Side-chain changes in a nanobody against a DUF3022 domain-containing protein

The target is a DUF3022 domain-containing protein: MDTIGLSQRIEEIELALVGAVESPKTPTVSAYQEGPSTFLMLSWVVETGRDTTLDARCVVTLKLGDAQIDRYTALETAKRRVVQDRLRDLVRQHVDVSRAQPASTDNCSIELDVDDSVFDVPDEPYDML

The starting nanobody, numbered sequentially rather than by an antibody scheme: EVQLVESGGGVVQPGGSLRLSCAASGFDFIIYSMEWVRQAPGKGPEWVSSIRPPRNKTLYADSVKGRFTISRDNSKNTLYLQMNSLRPEDTALYYCARGPRFRRFGDEGDIDYSSQGTLVTVSS

Structure prediction before any mutation:
Amino acid sequence: MDTIGLSQRIEEIELALVGAVESPKTPTVSAYQEGPSTFLMLSWVVETGRDTTLDARCVVTLKLGDAQIDRYTALETAKRRVVQDRLRDLVRQHVDVSRAQPASTDNCSIELDVDDSVFDVPDEPYDML
Amino acid sequence: EVQLVESGGGVVQPGGSLRLSCAASGFDFIIYSMEWVRQAPGKGPEWVSSIRPPRNKTLYADSVKGRFTISRDNSKNTLYLQMNSLRPEDTALYYCARGPRFRRFGDEGDIDYSSQGTLVTVSS
């Protein structure tokens, strides 16, 4: 996969993650490669303040390996959407569980390792007809 | 509004030290990579150092490795550059910059917003 194609695939996942949280302001998403890992970061406002510096924010970070990225990029469009939905739901689930725990308004941060099974999308019989 | 305000520049003798600070506001500091860039008189801009979330991975230009240390304090939305063993060739306007949200291998020094700069002069 060339660099432009890889950027498009990562952007698909980032856009799906925006829908994982409820926020009074549009979440911010970024991606960073470091060694064999790609970190996808989603930041959102939990509670607004008087100005942006007073907003209470949380961050979730997904850690994806090179092999997982390769599997995702090799999938056809419909199957990539299945993975996108699974990743969004994974983030949503962890965010829901974390709401019961006290968190600093300045330092709310969660890191998730993504299980390889997220990328196991079997062929649908209907896709072969 | 996005603001980056730097401080800590000045005049120092060769071998001396300075610490630059860059206060950020108006954006989600914690998820952006942050950069230091310098521009010597009559020269083009030169990337100096980067710090990348989430692991605070640091990267340095060869010309400053072992002498400069980049760091950040996410609770204060502040970026730092500790400059030690300064040399006359380090004389430049130093400015901090926010990196792009989509940082890929090989993208060191790419920026999408920068400050106005603080002057560092290293002279006898």

All structures and shifts in binding here are computed, not measured.

Only mutants that improve binding replace the parent, the best design so far. Does changing the binder's Asp28 to Glu and Ile31 to Asn qualify?

Result: It does not; predicted binding falls sharply, and the mutant cannot be placed reliably on the target. In the parent, Asp28 hydrogen-bonds to target Ser43 and forms a salt bridge with Arg57, while Ile31 nestles among target Thr28, Val29, Met41, Ser43 and Val59. Polar Asn probably suits that largely nonpolar patch poorly, though either change could be responsible.

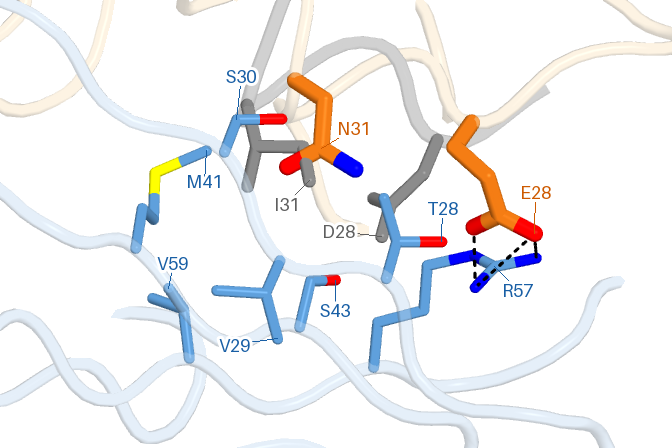
Asp28 to Glu and Ile31 to Asn near target Met41, Ser43, Arg57 and Val59, with old side chains gray, new ones orange and target residues blue. The close-ups each come from a single predicted structure, whose polar contacts are dashed; the text counts only contacts that most of the models share.

Does Arg101 to Gly strengthen the binder's hold?

Result: No, predicted binding weakens. Arg101 rests against target Ser30 and pairs backbone to backbone with Ala31, whereas Gly only grazes Ala31 and Tyr32. Glycine's flexibility may make that pairing harder to maintain.

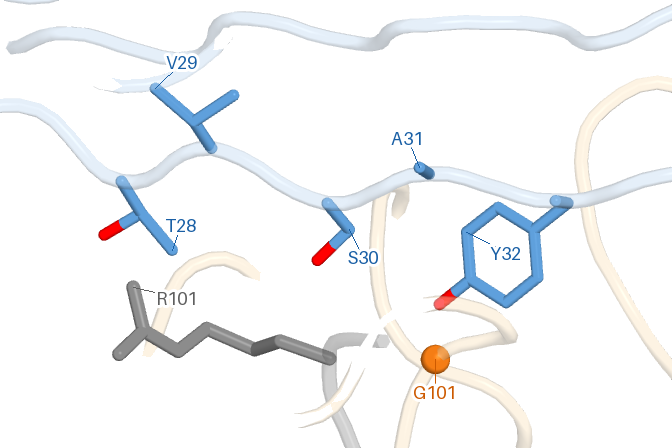
Arg101 to Gly beside target Ser30, Ala31 and Tyr32.

Where does a mutant with Gly26 to Arg and Arg103 to Lys stand relative to the parent?

Result: It is about level in predicted binding, so the parent stays. Position 26 only skims the target around Thr52, before and after. Lys103 still lies against target Tyr32 but lacks the arginine's backbone hydrogen bond with Ala31, at no evident net cost.

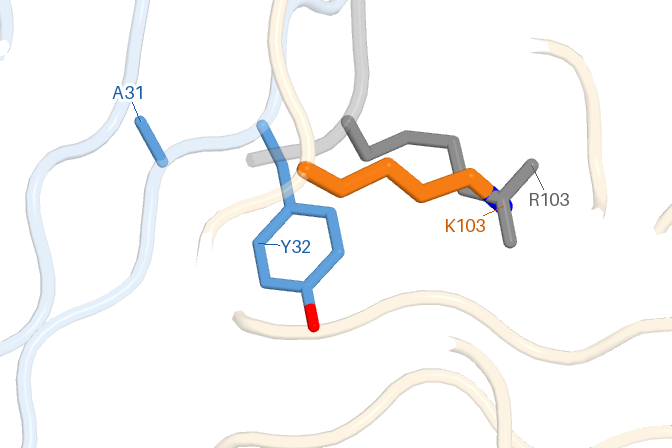
Arg103 to Lys beside target Ala31 and Tyr32.

Would Arg103 to Gln with Phe105 to Gln hurt the binder's grip?

Result: No, the predicted grip improves, and this mutant becomes the parent. Gln103 keeps the contacts with target Ala31 and Tyr32 and adds backbone pairing with Gln33. Where Phe105 hardly reaches target Gln33, Gln105 pairs with its backbone and offers a side-chain hydrogen bond to the Gly35 backbone. Binder Lys57 also gains a salt bridge with target Glu34. Fuller bonding along this target strand plausibly explains the pair's gain.

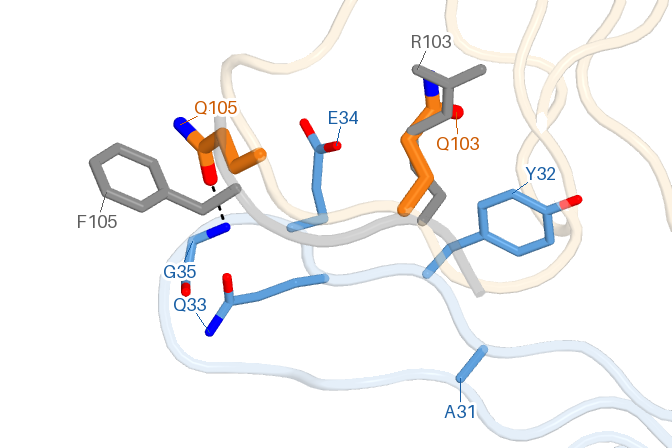
Arg103 to Gln and Phe105 to Gln along target Ala31 through Gly35.

If stronger binding is the requirement, does Phe29 to Gln with Ile31 to Tyr qualify?

Result: It does not; computed binding drops steeply, and no dependable complex emerges. Tyr may be too bulky for the spot Ile31 fills beside target Met41 and Val59. Phe29 has no consistent target contact but could support its own loop, so the blame cannot be assigned.

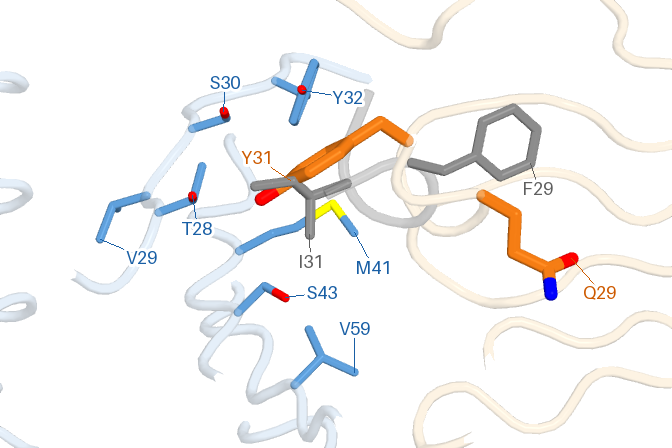
Phe29 to Gln and Ile31 to Tyr, with target Val29, Met41 and Val59.

Does Ile30 to Met with Tyr32 to Leu tighten the hold on the target?

Result: Yes, modelled binding strengthens, and both changes pass into the parent. Ile30 touches target Val59, and the longer, flexible Met reaches Arg57 as well. Binder position 32 makes only glancing contact as either residue, while binder Phe102 gains contact with target Ser7. Met may fit this surface better, but Leu could share the credit.

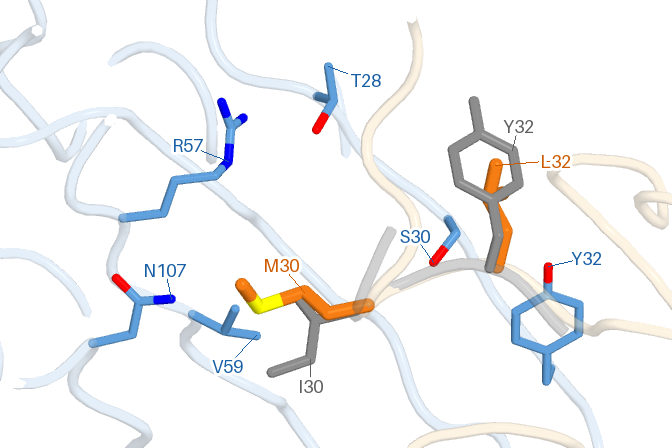
Ile30 to Met and Tyr32 to Leu near target Ser30, Tyr32, Arg57 and Val59.

How does the Gln105 to Pro mutant compare with the parent?

Result: The two are predicted to be roughly level, and Gln105 stays. Pro still leans on target Gln33 but gives up the hydrogen bonds to Gln33 and Gly35. Either those bonds contribute little, or proline's rigidity makes up for them.

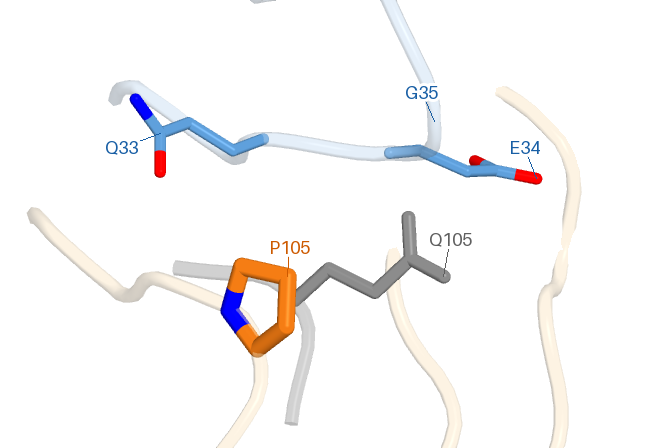
Gln105 to Pro beside target Gln33, Glu34 and Gly35.

Would Arg55 to Glu loosen the binder's grip?

Result: Yes, binding is expected to weaken. Arg55 lies against target Phe39 and forms a salt bridge with Glu111, despite the like charge of nearby Lys63. Glu keeps no lasting contact, probably because it is shorter and repelled by Glu111. Binder Ser33 and Pro53 also lose their contacts with target Tyr32.

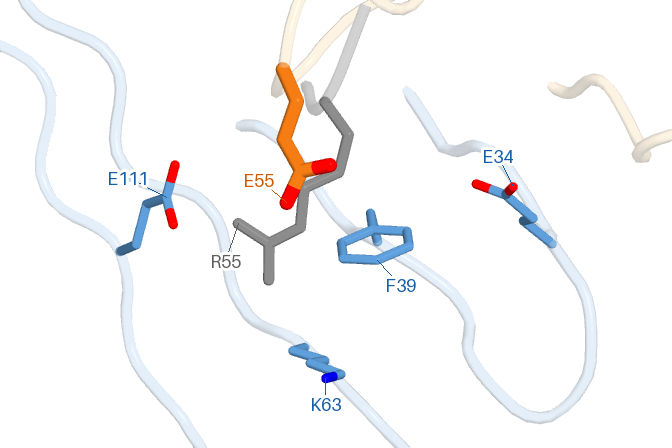
Arg55 to Glu among target Glu34, Phe39, Lys63 and Glu111.

With room only for mutants that bind better, does Asp28 to Thr with Arg52 to Asn make the cut?

Result: It does not; predicted binding is far weaker, and the mutant's position on the target is uncertain. Thr cannot replace the salt bridge between Asp28 and target Arg57. Arg52 merely brushes target Gln33, which makes Asp28 the tempting explanation, but the two changes are not tested apart.

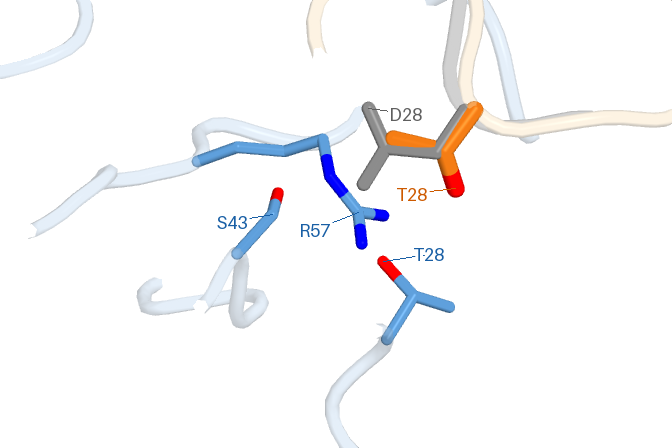
Asp28 to Thr, with the mutant laid onto the parent's pose, near target Thr28, Ser43 and Arg57.

Does Arg101 to His make the binder hold on more firmly?

Result: No, computed binding gets weaker. His keeps the backbone pairing with target Ala31 and even adds a hydrogen bond to the Val29 backbone. However, the backbones of binder Pro100 and Gln105 lose their bonds to target Tyr32 and Gln33, suggesting that accommodating the ring disturbs the surrounding loop.

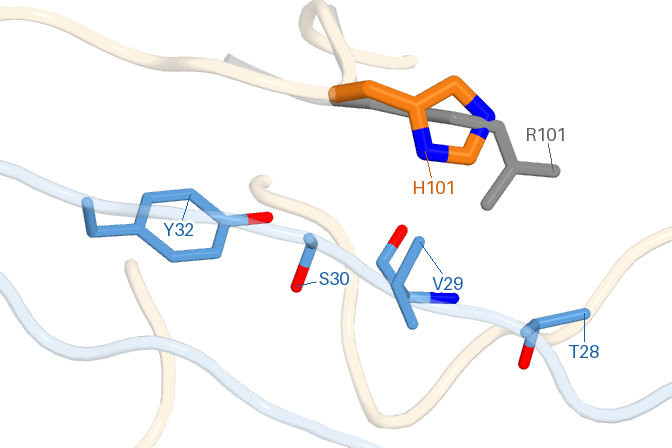
Arg101 to His beside target Val29, Ser30 and Tyr32.

Where does Arg52 to Trp with Arg55 to Tyr leave the binder relative to the parent?

Result: It falls behind in predicted binding. Trp52, like the arginine it replaces, scarcely meets the target. Tyr55 sits against target Phe39 and Glu111 but cannot form the salt bridge. Losing the positive charge is a plausible cause, consistent with the Glu55 mutant, although Trp52 may contribute.

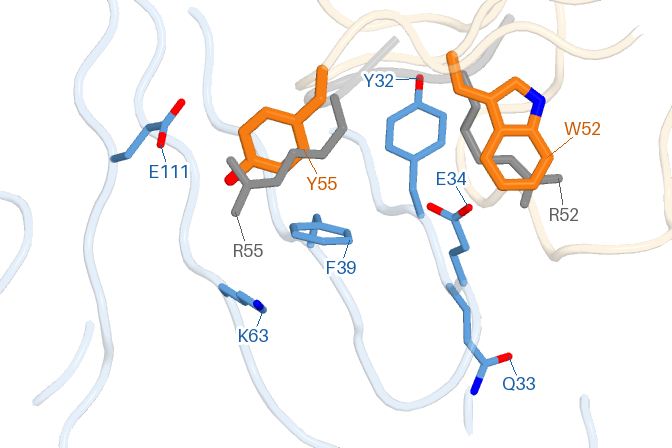
Arg52 to Trp and Arg55 to Tyr near target Gln33, Glu34, Phe39 and Glu111.

Would Pro100 to Ala harm the grip on the target?

Result: No, the modelled grip improves, and Ala100 joins the parent. Both residues hydrogen-bond to target Tyr32 through their backbone. Elsewhere, binder Arg55 gains contact with target Glu34, while Met30 loses touch with target Arg57. These contacts do not explain the gain; removing the proline ring may let the loop settle more comfortably.

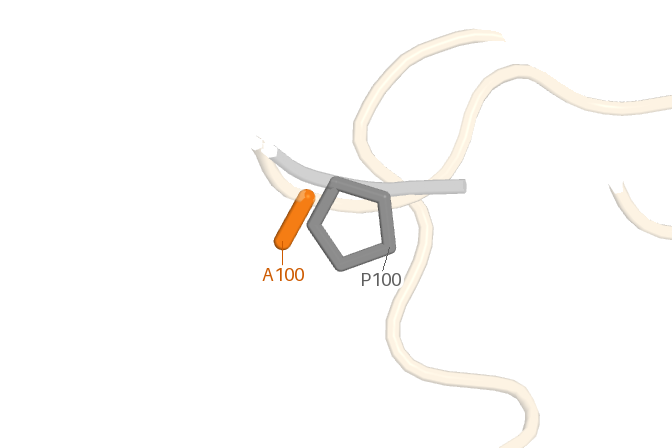
Pro100 to Ala, with no target residue close enough to be drawn.

Does Arg101 to Gly with Gln105 to Asn qualify as an improvement worth keeping?

Result: It does not; predicted binding goes down. In this parent, Arg101 forms salt bridges with Glu11 and Glu14 on the target's helix, besides touching Ser30 and pairing with Ala31. Gly retains only a faint contact with Ala31. Asn105 preserves the bonds to target Gln33 and Gly35, so Gly, already unfavorable alone, is the likelier cause.

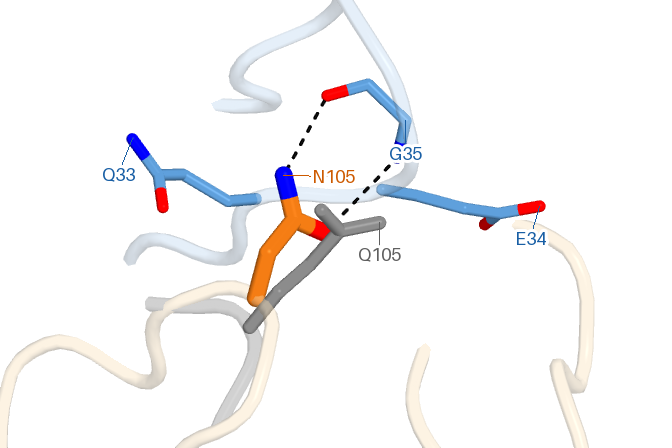
Gln105 to Asn beside target Gln33, Glu34 and Gly35.

Does Asp28 to Phe with Ile31 to Ala strengthen binding?

Result: No, it is predicted to weaken. Phe28 spreads over target Thr28, Ser43, Trp44, Val45 and Arg57 but forfeits the aspartate's hydrogen bond and salt bridge. Ala31 keeps the backbone bond to target Ser30 yet loses the isoleucine's side-chain contacts. The broader aromatic contact apparently cannot repay the combined losses.

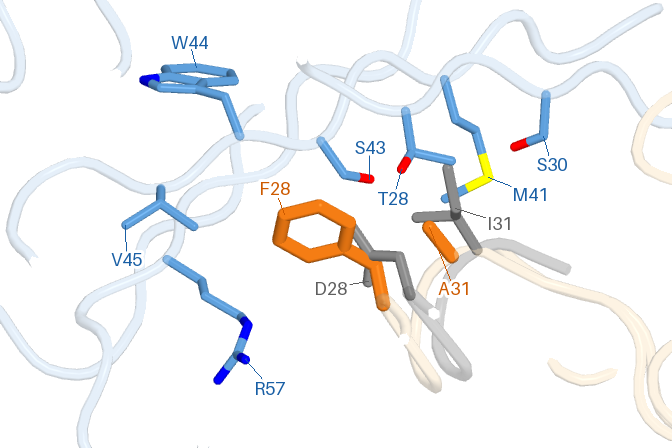
Asp28 to Phe and Ile31 to Ala near target Met41, Ser43, Trp44, Val45 and Arg57.

Where does the Arg101 to Pro mutant stand against the parent?

Result: It is about level in computed binding, and Arg101 stays. Pro loses the salt bridges to target Glu11 and Glu14 and the contact with Ser30, but keeps the backbone pairing with Ala31. Taken with Gly and His, this suggests that holding that pairing without upsetting neighboring bonds matters more than charge.

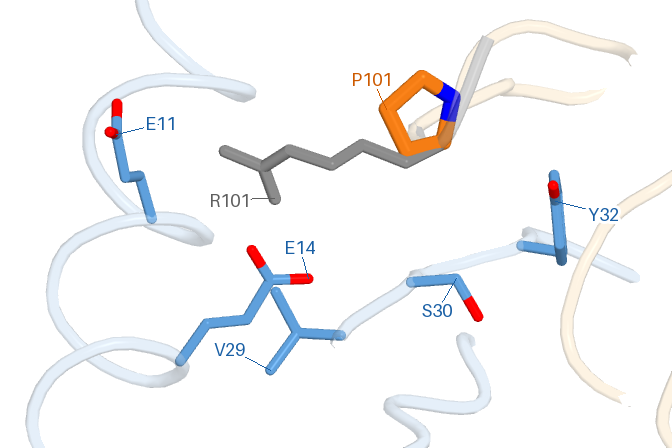
Arg101 to Pro with target Glu11, Glu14, Ser30 and Tyr32.

Would Met30 to Ile with Gln103 to Arg hurt the binder's hold?

Result: Yes, restoring these starting residues weakens predicted binding. Ile30 only grazes target Val59, where Met sits snugly. Arg103 matches the glutamine's contacts with target Ala31, Tyr32 and Gln33, so that backbone pairing does not require Gln. The contacts point toward position 30, though neither change is isolated.

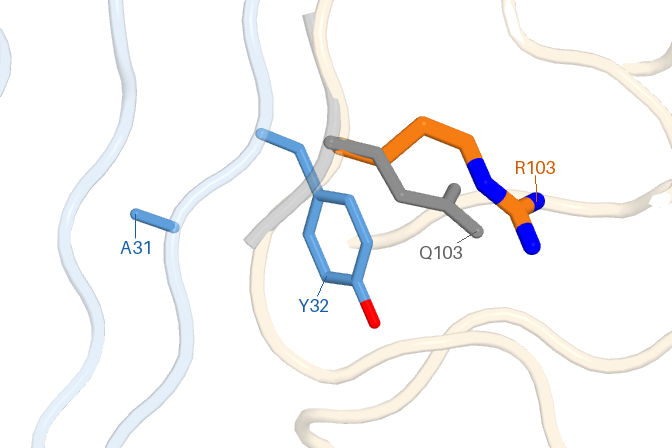
Gln103 to Arg beside target Ala31 and Tyr32.

The best design carries Ile30 to Met, Tyr32 to Leu, Pro100 to Ala, Arg103 to Gln and Phe105 to Gln. It is predicted to bind far better than the starting nanobody, and its interface is modelled with confidence.

Its sequence is: EVQLVESGGGVVQPGGSLRLSCAASGFDFMILSMEWVRQAPGKGPEWVSSIRPPRNKTLYADSVKGRFTISRDNSKNTLYLQMNSLRPEDTALYYCARGARFQRQGDEGDIDYSSQGTLVTVSS

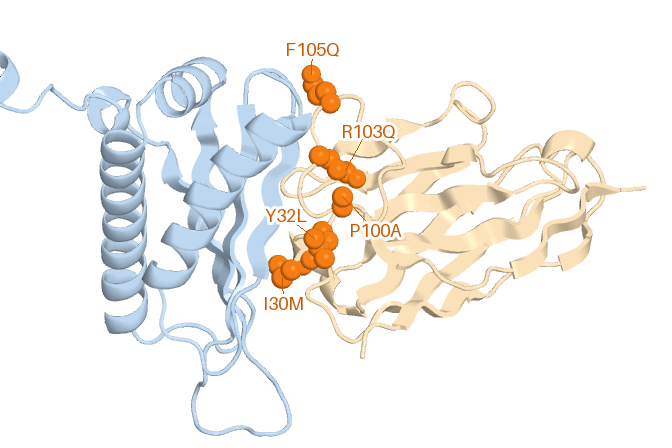
The whole final complex, with the target pale blue, the binder pale orange and side chains that differ from the start as orange spheres.

Against the target's strands, the predictions favor a short, acidic Asp28 beside target Ser43 and Arg57, a branched, nonpolar Ile31 against Met41 and Val59, and a long, positive Arg55 reaching Phe39 and Glu111. Flexible Met30 over target Val59 also appears favorable. The evidence for binder positions 28, 30 and 31 comes only from paired changes.

Along target Ala31 to Gly35, the predictions favor a binder loop that hydrogen-bonds through its backbone, with small Ala at 100, Arg or Pro at 101, Gln at 103 and Gln or Pro at 105. Binder Phe102 and Arg104 cover the target's helix around Leu6, and Pro53 and Pro54 lie over target Met41, though none of these is varied. The predictions argue against Gly or His at 101, against giving up the positive charge at 55, and against replacing Asp28 or Ile31.